The surface this antibody covers is a stretch of beta strands and adjoining loops, where aromatic and aliphatic side chains lie among charged ones. It belongs to an FlgD/Vpr Ig-like domain-containing protein from a Gemmatimonadota bacterium. All structures and changes in binding described here are predicted, not measured.

The target sequence: MHANAPNPFNAETIISFDLPDAGEARLAVFNLAGQQVAQLIDRPLDAGHHTYRWNARTDDGRPLATGVYLYRLEALGMIRSGKRLLLR

The starting antibody Fv, heavy and light variable domains: VH: QVQLLESGGKLVKPGGSLRLSCAASGFTFSDFDMIWIRQAPGKGLEWISYINSDSSEIIYADSLMGRFTISRDNAKNSLYLQMNSLRTEDTAVYYCARDGDSGLRFNLYPEDFMHWGQGTLVTVSS VL: DIVMTQSPLSLPVTPGEPASISCRSSQSLVDSIGDNYLEWYLQKPGQSPQLLIYLASYRASGVPDRFSGSGSGTDFTLKISRVEAEDAGVYYCMQTWEDLGTFGGGTKVEIK

Here is the predicted structure of the unmutated complex.
């Protein structure tokens, strides 16, 4: 794997976020059809900075295909959503 | 506490050049994508340039036509905008802004999408 | 670039009355799970913009509940149920669908 090759995001993706207060957090990934393909976090978290390393696989370990995926974080009554291209 | 302080705005003649700086504090600068946004007097906001945390992805608004260069120095917690071939329509307050990203390609913050500096005025006039 | 169109350009309002601001995008901002990549900002005189609404309908922390956002796809609305003097300023919608966002032209809310 070379530094300037197409980014190997699909091998490992790091997701970070800050929580101002402790609370329940849910982080999930969806395909473009709106189907959930992974649940990365579903638990209480402390206030502060959090990092999750994701290997671009479904919850049962199957690798995801190249494509655009939707990321949704819900915490403290707030929602964040984003789109990212995953390269396999 | 997040702080962004722009500097370098001044009066410049058309065709001239100017470099703006933005000093960042209160957060880990190298984790965040950064943005320049401008506002001409009496006009709306225009997003003009974007740079990710390691400078591997840089995007400019088409309106700039290659005249501006965004850069960052993570060791100095600083963002820069080099402006060349300045025109009177480049007269604006220039804002430095921190994108909501935390230094990687996925940027999922619960609340803090963007922080803005106070701006620095660039005037391009004969 | 996604073009964002706001109306009206200027909105004089009597204190205590409602206000409504429209924003239309040149392409859809809704994803397959129903999230709309649209934010609303208020720029008060002499200040930098501040976030009011994200994902089209969620209030940012500390924003009073008299502010509400609605709409989906290409048509969005910001409503202020009872305008107060401190609400004066210029309101902007901004799309976050692309990495390089774009702002609407702004709506100046003036308190009569």
């Amino acid at each position: 794997m070379h530094a300037n090759a197409p980014n190997p995001f699909n091998a490992e993706t790091i997701i970070s976020f800050d929580l101002p207060d402790a609370g329940e957090a849910r982080l999930a990934v969806f395909n473009l059809a709106g189907q959930q393909v992974a649940q990365l976090i579903d638990r209480p978290l402390d206030a502060g900075h959090h990092t999750y390393r994701w290997n671009a696989r479904t919850d049962d370990g199957r690798p995801l295909a190249t494509g655009v995926y939707l990321y949704r974080l819900e915490a403290l009554g707030m929602i964040r959503s984003g789109k990212r291209l995953l390269l396999r | 506490q997040v702080q962004l302080l722009e500097s370098g705005g001044k009066l410049v003649k058309p065709g001239g050049s100017l470099r703006l700086s933005c000093a960042a504090s209160g957060f880990t600068f190298s984790d965040f994508d950064m943005i320049w946004i401008r506002q001409a007097p009496g006009k709306g906001l225009e997003w003009i340039s974007y740079i990710n945390s390691d400078s591997s992805e840089i995007i400019y608004a088409d309106s700039l036509m290659g005249r501006f260069t965004i850069s960052r120095d993570n060791a100095k917690n600083s963002l820069y905008l080099q402006m060349n071939s300045l025109r009177t329509e480049d007269t604006a307050v220039y804002y430095c802004a921190r994108d909501g990203d935390s230094g990687l390609r996925f940027n999922l913050y619960p609340e803090d999408f963007m922080h803005w500096g106070q701006g620095t005025l660039v005037t391009v006039s004969s | 670039d996604i073009v964002m169109t706001q109306s009206p350009l200027s909105l004089p309002v009597t204190p205590g009355e409602p206000a409504s601001i429209s924003c239309r995008s040149s392409q859809s901002l809704v994803d397959s799970i129903g999230d709309n990549y649209l934010e609303w900002y208020l720029q008060k005189p002499g200040q930098s913009p501040q976030l009011l609404i994200y994902l089209a309908s969620y209030r940012a922390s500390g924003v009073p509940d008299r502010f509400s956002g609605s709409g989906s796809g290409t048509d969005f609305t910001l409503k202020i149920s009872r305008v107060e003097a401190e609400d004066a300023g210029v309101y902007y919608c901004m799309q976050t669908w692309e990495d390089l966002g774009t702002f609407g032209g702004g709506t100046k809310v003036e308190i009569k």

Numbering runs sequentially along each chain rather than following an antibody scheme. Antibody residues are marked heavy or light, and all others belong to the target. At the start, heavy CDR-H3 lies against target residues including Ile15, Tyr71 and Arg80, while the light chain covers Leu70, Arg72 and the run from Ile79 to Lys83. Each variant is compared with the parent, meaning the best design so far.

With light aspartate 99 to asparagine, in CDR-L3, is predicted binding tightened or loosened? Tightened, by the look of it. Neither residue holds a steady contact with the target, so the contacts do not explain the gain. The mutation removes a negative charge while keeping the side chain's size and polarity, which may suit its surroundings better. This variant becomes the parent.

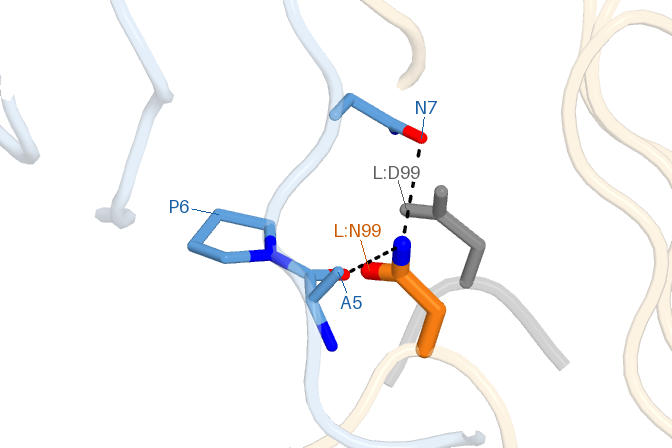
Light aspartate 99 to asparagine near target Ala5, Pro6 and Asn7, with the old side chain in gray, the new one in orange and target residues in blue. Dashes in these pictures mark polar contacts in a single prediction; the text goes by what most predictions agree on, which may be fewer bonds.

Could you say whether heavy leucine 104 to phenylalanine, in CDR-H3, is a favourable change? It is predicted to be about neutral. The leucine already rests against target Thr13, Ile15 and Arg84 and makes a backbone-to-backbone hydrogen bond with Ser16. Phenylalanine keeps all of this and also reaches Tyr71. The larger ring fits, but seems to add little where leucine is already well seated. The parent stays as it is.

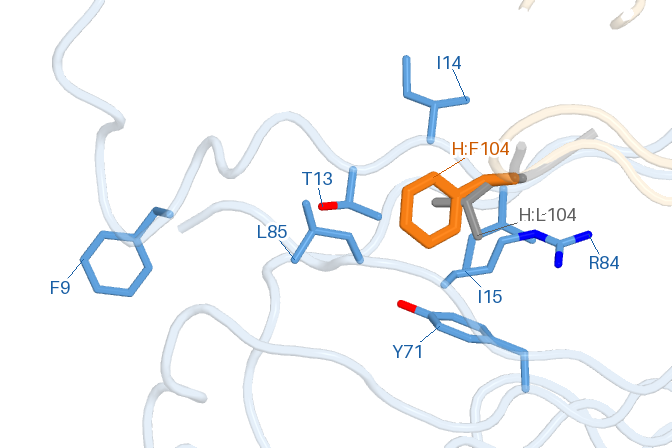
Heavy leucine 104 to phenylalanine, with target Phe9, Thr13, Ile15, Tyr71 and Arg84 among the residues drawn.

How would you characterise the effect of heavy tyrosine 109 to histidine, in CDR-H3, together with light asparagine 99 to threonine? Unfavourable: predicted binding suffers. The tyrosine lies across target Asp18, Leu19 and Pro20, whereas the smaller histidine reaches only Pro20. Light position 99 has no lasting contact with either side chain. Reduced packing is a plausible cause, but the effects of the mutations cannot be separated, and neither is kept.

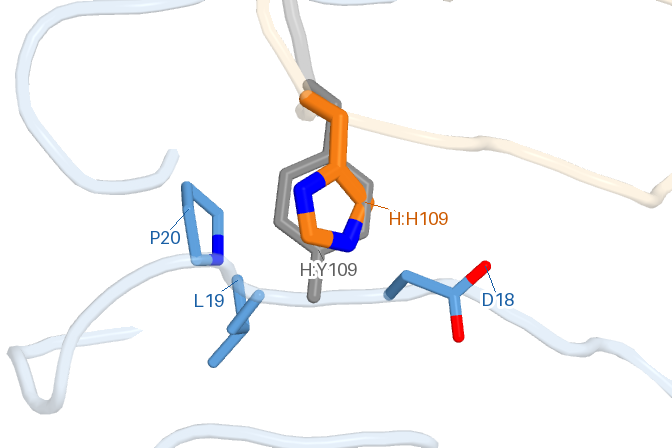
Heavy tyrosine 109 to histidine beside target Asp18, Leu19 and Pro20.

What is the predicted effect of heavy serine 56 to isoleucine, in CDR-H2? Neutral. Neither side chain engages the target, so the added hydrophobic bulk has no target surface to cover. Elsewhere, heavy Pro110 picks up target Met78, while heavy Leu108 loses a backbone hydrogen bond with Asp18 and light Tyr37 loses touch with Lys83. These shifts bring no net benefit, and the serine stays.

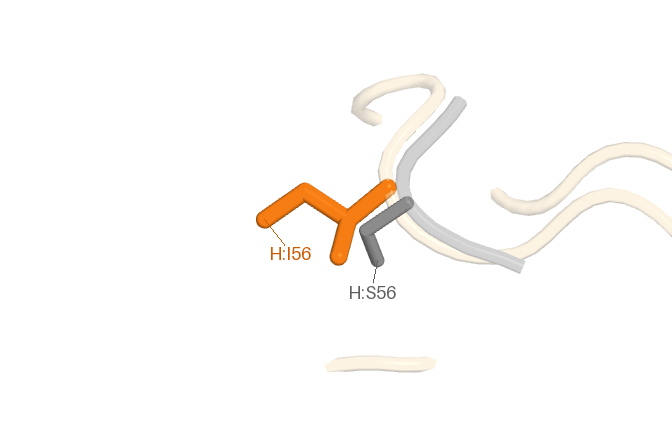
Heavy serine 56 to isoleucine, with no target residue close enough to be drawn.

What happens to binding if we go with heavy glutamate 57 to glutamine, also in CDR-H2? It is predicted to improve. The glutamate has no settled partner, but glutamine forms a hydrogen bond to the backbone of target Ala5. An amide can donate a hydrogen bond, which a charged carboxylate cannot, and this may be why it suits the target's N-terminal loop. Heavy Asp101 also comes against Arg80, while heavy Tyr109 lets go of Leu19. Glutamine is carried forward.

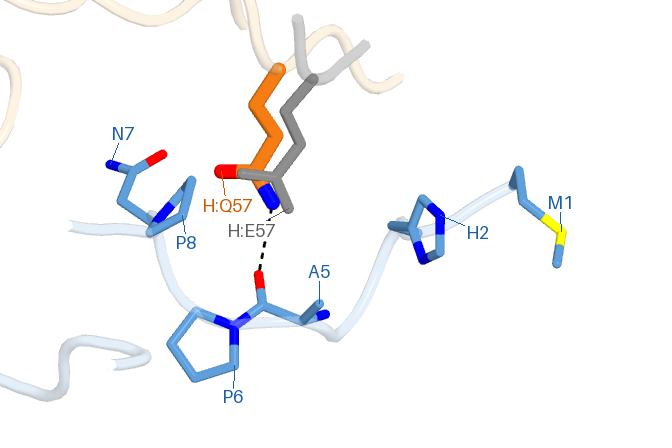
Heavy glutamate 57 to glutamine near the target's N-terminal residues, including Ala5, Pro6 and Asn7.

Should heavy phenylalanine 106 to aspartate, in CDR-H3, combined with light tyrosine 37 to leucine, in CDR-L1, be avoided? Yes, predicted binding drops sharply. In the parent, the phenylalanine sits against target Ile15, Tyr71 and Arg84, and the tyrosine covers Ser81 and Gly82. The variant cannot be placed reliably on the target, so its contacts are unknown. Putting a charge on a largely hydrophobic patch is probably costly, but both chains lose a ring at once and neither mutation can be singled out. Both are dropped.

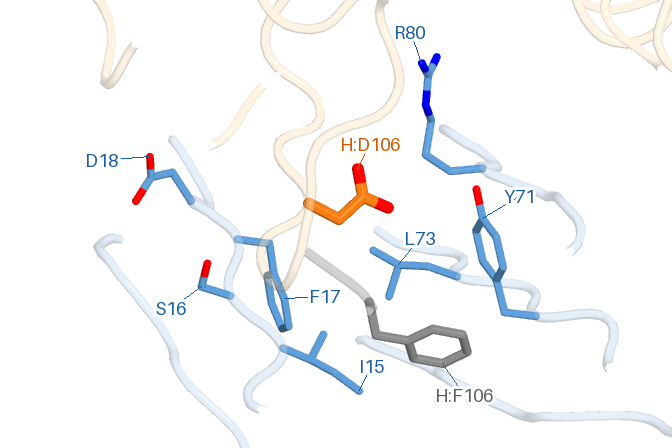
Heavy phenylalanine 106 to aspartate, overlaid on the parent's pose, near target Ile15, Phe17, Tyr71, Leu73 and Arg80.

With heavy tyrosine 50 to aspartate, in CDR-H2, and light tyrosine 37 to proline, is binding tightened or loosened? Greatly loosened, according to the prediction. Heavy Tyr50 hydrogen bonds to target Asn7 in the parent, and light Tyr37 lies over Ser81 and Gly82. No dependable arrangement of the complex emerges for the variant. Aspartate is much shorter than tyrosine and carries a charge, while proline removes the aromatic face and constrains the backbone. Either could contribute, and the parent is retained.

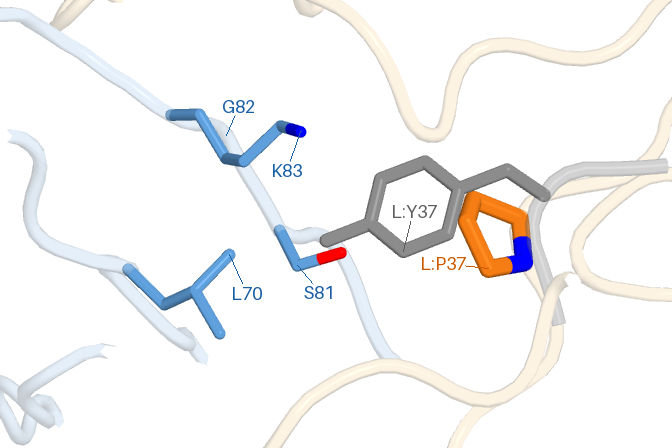
Light tyrosine 37 to proline beside target Leu70, Ser81, Gly82 and Lys83.

Is heavy serine 102 to lysine, in CDR-H3, a favourable change? No, it is predicted to be strongly unfavourable. The serine only grazes target Arg84, and with lysine the antibody's position on the target becomes uncertain. A long, positively charged side chain may crowd this spot or repel the arginine. Even a residue with little contact can evidently be hard to replace, and the serine remains.

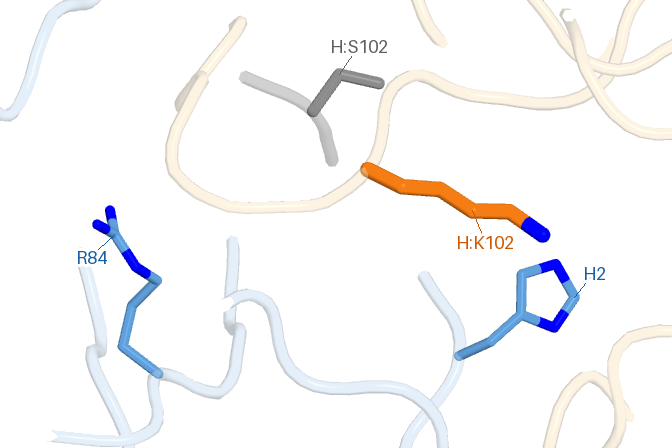
Heavy serine 102 to lysine near target His2 and Arg84.

How would you characterise heavy leucine 104 to phenylalanine in the present parent, which carries heavy Gln57? Favourable: predicted binding improves. In this parent's model, the leucine merely brushes target Pro8 and Ile14. Phenylalanine settles against Phe9, Thr13, Ile15, Tyr71 and Arg84 and makes the backbone hydrogen bond with Ser16, while heavy Leu108 gains contact with Leu19.

The same mutation was neutral earlier, when leucine already occupied much of this site. A reasonable inference is that the ring helps by seating a loop that is otherwise loosely placed, though the contacts do not show why the leucine sits differently in the two parents. This variant becomes the parent.

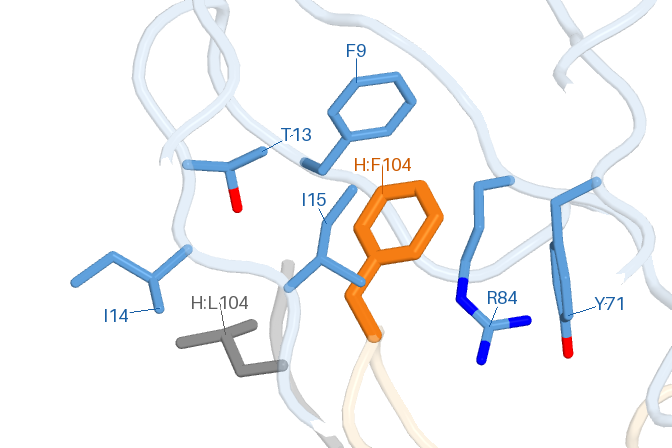
Heavy leucine 104 to phenylalanine, with the parent overlaid on the variant's pose, near target Phe9, Thr13, Ile15, Tyr71 and Arg84.

What is the predicted effect of heavy aspartate 99 to glycine plus heavy asparagine 107 to phenylalanine, both in CDR-H3? Positive. Heavy position 99 has no stable target contact before or after, and heavy position 107 keeps its backbone hydrogen bond to Arg80. The new contact is elsewhere, a hydrogen bond involving the backbone between heavy Asp101 and target Arg84. The pair may adjust the loop's shape, but neither mutation can be credited alone. Both are carried forward.

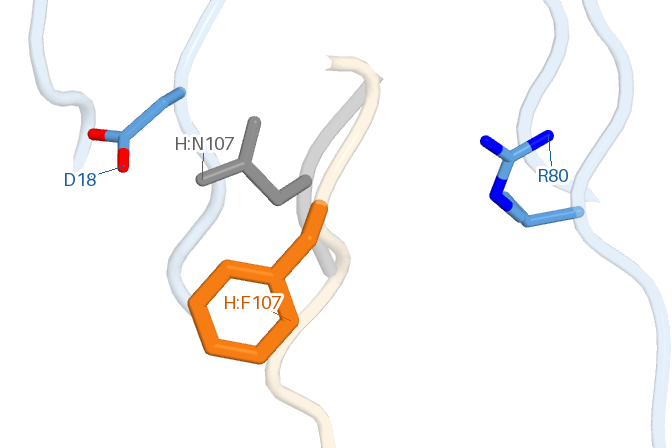
Heavy asparagine 107 to phenylalanine near target Asp18 and Arg80.

What happens to binding if we go with light tyrosine 37 to asparagine? It is predicted to get much weaker. The tyrosine lies against target Gly82 and Lys83, whereas asparagine holds no steady contact. Light Ser32 shifts from Ala33 toward Asn31 and Leu32, heavy Phe106 loses its backbone hydrogen bond with Asp18, and heavy Leu108 comes away from Arg80.

Glycine leaves a flat patch that a broad ring can cover, and this packing seems to steady both chains. That reading also fits the earlier leucine and proline variants, although each carried another mutation. The tyrosine is kept.

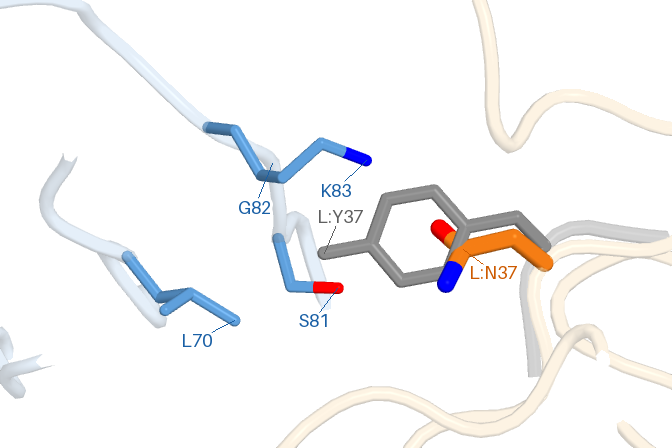
Light tyrosine 37 to asparagine beside target Leu70, Ser81, Gly82 and Lys83.

Should heavy phenylalanine 104 to serine be avoided? Yes, binding drops in the prediction. Serine gives up the ring's packing against target Phe9, Ile15, Tyr71 and Arg84, along with the backbone pairing to Ser16, and is left with a backbone hydrogen bond to Thr13. Heavy Phe106 moves onto Arg84 but loses Phe17 and its bond with Asp18. Heavy Asp101 trades its hydrogen bond to Arg84 for a salt bridge. The new contacts apparently cannot make up for the vacated hydrophobic site, so the parent stands.

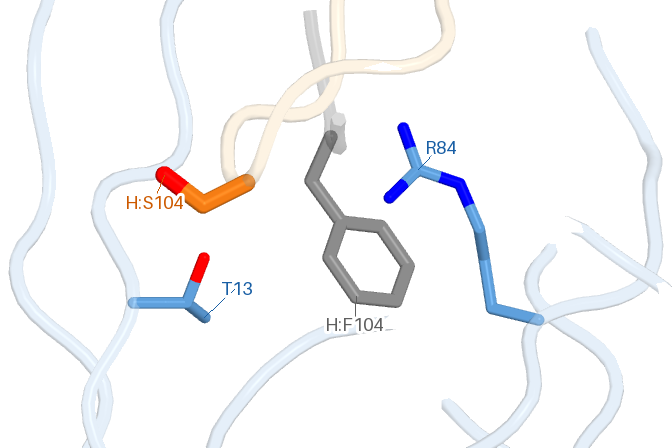
Heavy phenylalanine 104 to serine, with the parent overlaid on the variant's pose, near target Thr13 and Arg84.

With heavy tyrosine 50 to leucine, is predicted binding tightened or loosened? Seemingly neither. Leucine cannot make the tyrosine's hydrogen bond to target Asn7 and finds no regular partner of its own. Meanwhile, heavy Ile59 comes against Asn4, and light Leu100 forms a backbone hydrogen bond to the same residue. The tyrosine's bond therefore looks dispensable, or is offset by these gains, although this does not show that the earlier aspartate is harmless. The parent is unchanged.

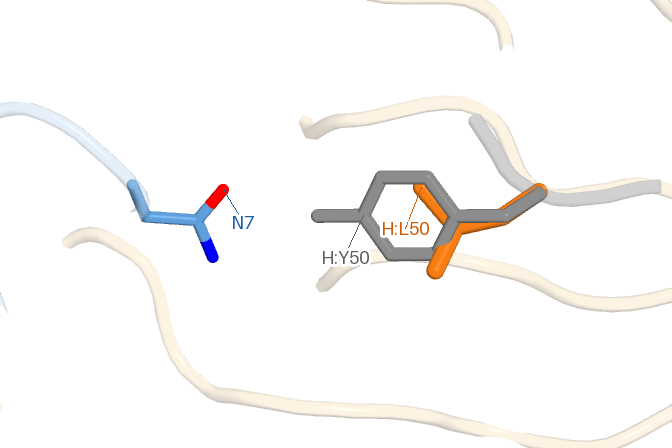
Heavy tyrosine 50 to leucine beside target Asn7.

Could you say whether heavy phenylalanine 104 to isoleucine, with heavy phenylalanine 107 to tyrosine, is a favourable change? No, the prediction is strongly unfavourable. Isoleucine only skims target Thr13 and Ile14, losing the ring's packing and the backbone bond with Ser16. The new tyrosine makes glancing contact with Asp18, and the backbone bond to Arg80 is gone. A branched aliphatic side chain may fill the site poorly, but the added hydroxyl at heavy 107 could also disturb the loop. Neither mutation is adopted.

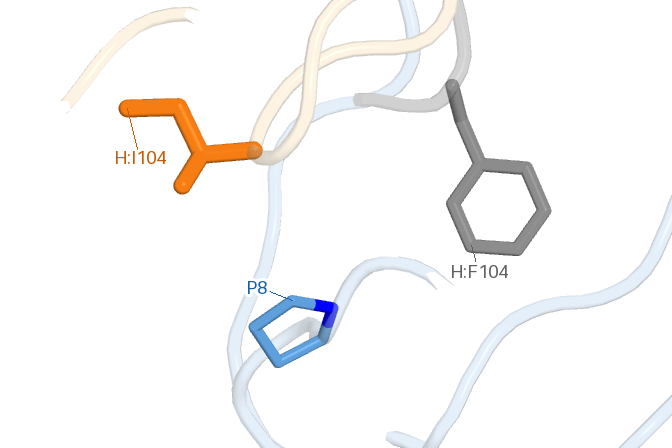
Heavy phenylalanine 104 to isoleucine, with the parent overlaid on the variant's pose, near target Pro8.

How would you characterise the effect of heavy aspartate 33 to leucine, in CDR-H1? Unfavourable: predicted binding suffers badly. The aspartate hydrogen bonds to target Asn7, which leucine scarcely reaches. Light Asn99 takes up a hydrogen bond to Asn7, but heavy Asp101 loses its bond to Arg84. Leucine is tolerated at heavy 50, another partner of Asn7, so the aspartate seems to be the more important of the two, perhaps also helping to position CDR-H3. It is retained.

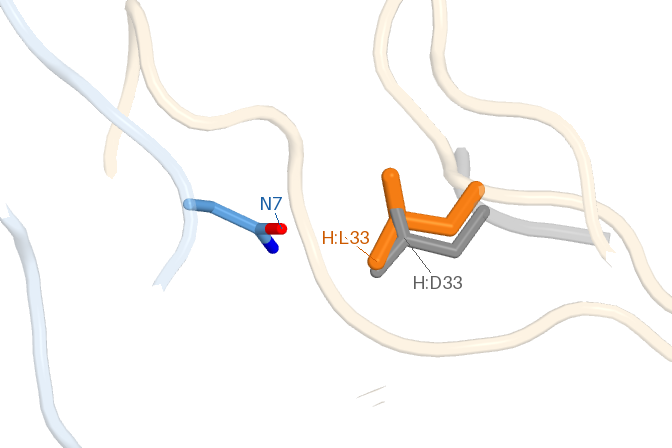
Heavy aspartate 33 to leucine beside target Asn7.

The best design overall carries light aspartate 99 to asparagine and, in the heavy chain, glutamate 57 to glutamine, aspartate 99 to glycine, leucine 104 to phenylalanine and asparagine 107 to phenylalanine. It is predicted to bind far better than the starting antibody, and its interface is modelled with confidence.

Its sequence: VH: QVQLLESGGKLVKPGGSLRLSCAASGFTFSDFDMIWIRQAPGKGLEWISYINSDSSQIIYADSLMGRFTISRDNAKNSLYLQMNSLRTEDTAVYYCARGGDSGFRFFLYPEDFMHWGQGTLVTVSS VL: DIVMTQSPLSLPVTPGEPASISCRSSQSLVDSIGDNYLEWYLQKPGQSPQLLIYLASYRASGVPDRFSGSGSGTDFTLKISRVEAEDAGVYYCMQTWENLGTFGGGTKVEIK

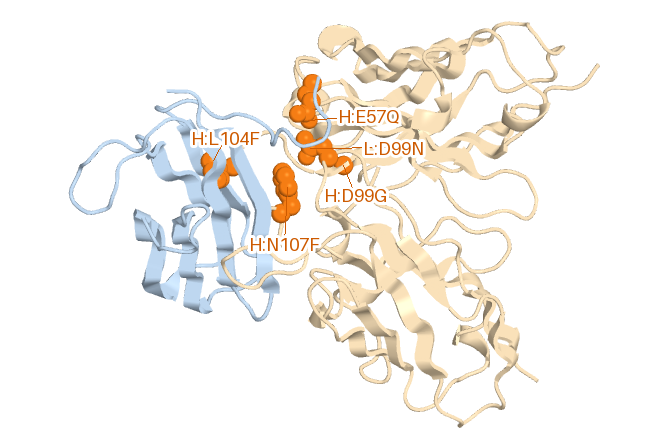
The whole final complex, with the target in pale blue, the antibody in pale orange and side chains that differ from the start as orange spheres.

So what does this target want from a binder? The predictions favour aromatic packing from CDR-H3, with heavy Phe104 against target Phe9, Ile15, Tyr71 and Arg84, and heavy Phe106 against Ile15, Phe17, Tyr71, Leu73 and Arg80. Backbone hydrogen bonds to Ser16 and Asp18 accompany these rings. Heavy Tyr109 over Asp18 and Pro20 also seems worth keeping, as does heavy Gly99 with Phe107, though the evidence for these residues and for Phe106 comes from paired mutations.

From the light chain, the predictions favour the ring of Tyr37 over target Gly82 and Lys83. Light Ile33 on Phe30 and Leu70, and the salt bridge from light Asp35 to Arg72, persist from the start but are untested. The target's N-terminal loop appears to suit polar partners: heavy Asp33 for Asn7, and the neutral amides of heavy Gln57 and light Asn99, both of which bond to the Ala5 backbone in the final model.

The predictions argue against small polar replacements for the rings at heavy 104 and light 37, lysine at heavy 102 near Arg84, and leucine in place of heavy Asp33. Heavy positions 50 and 56 each accept an aliphatic side chain, but with no predicted gain.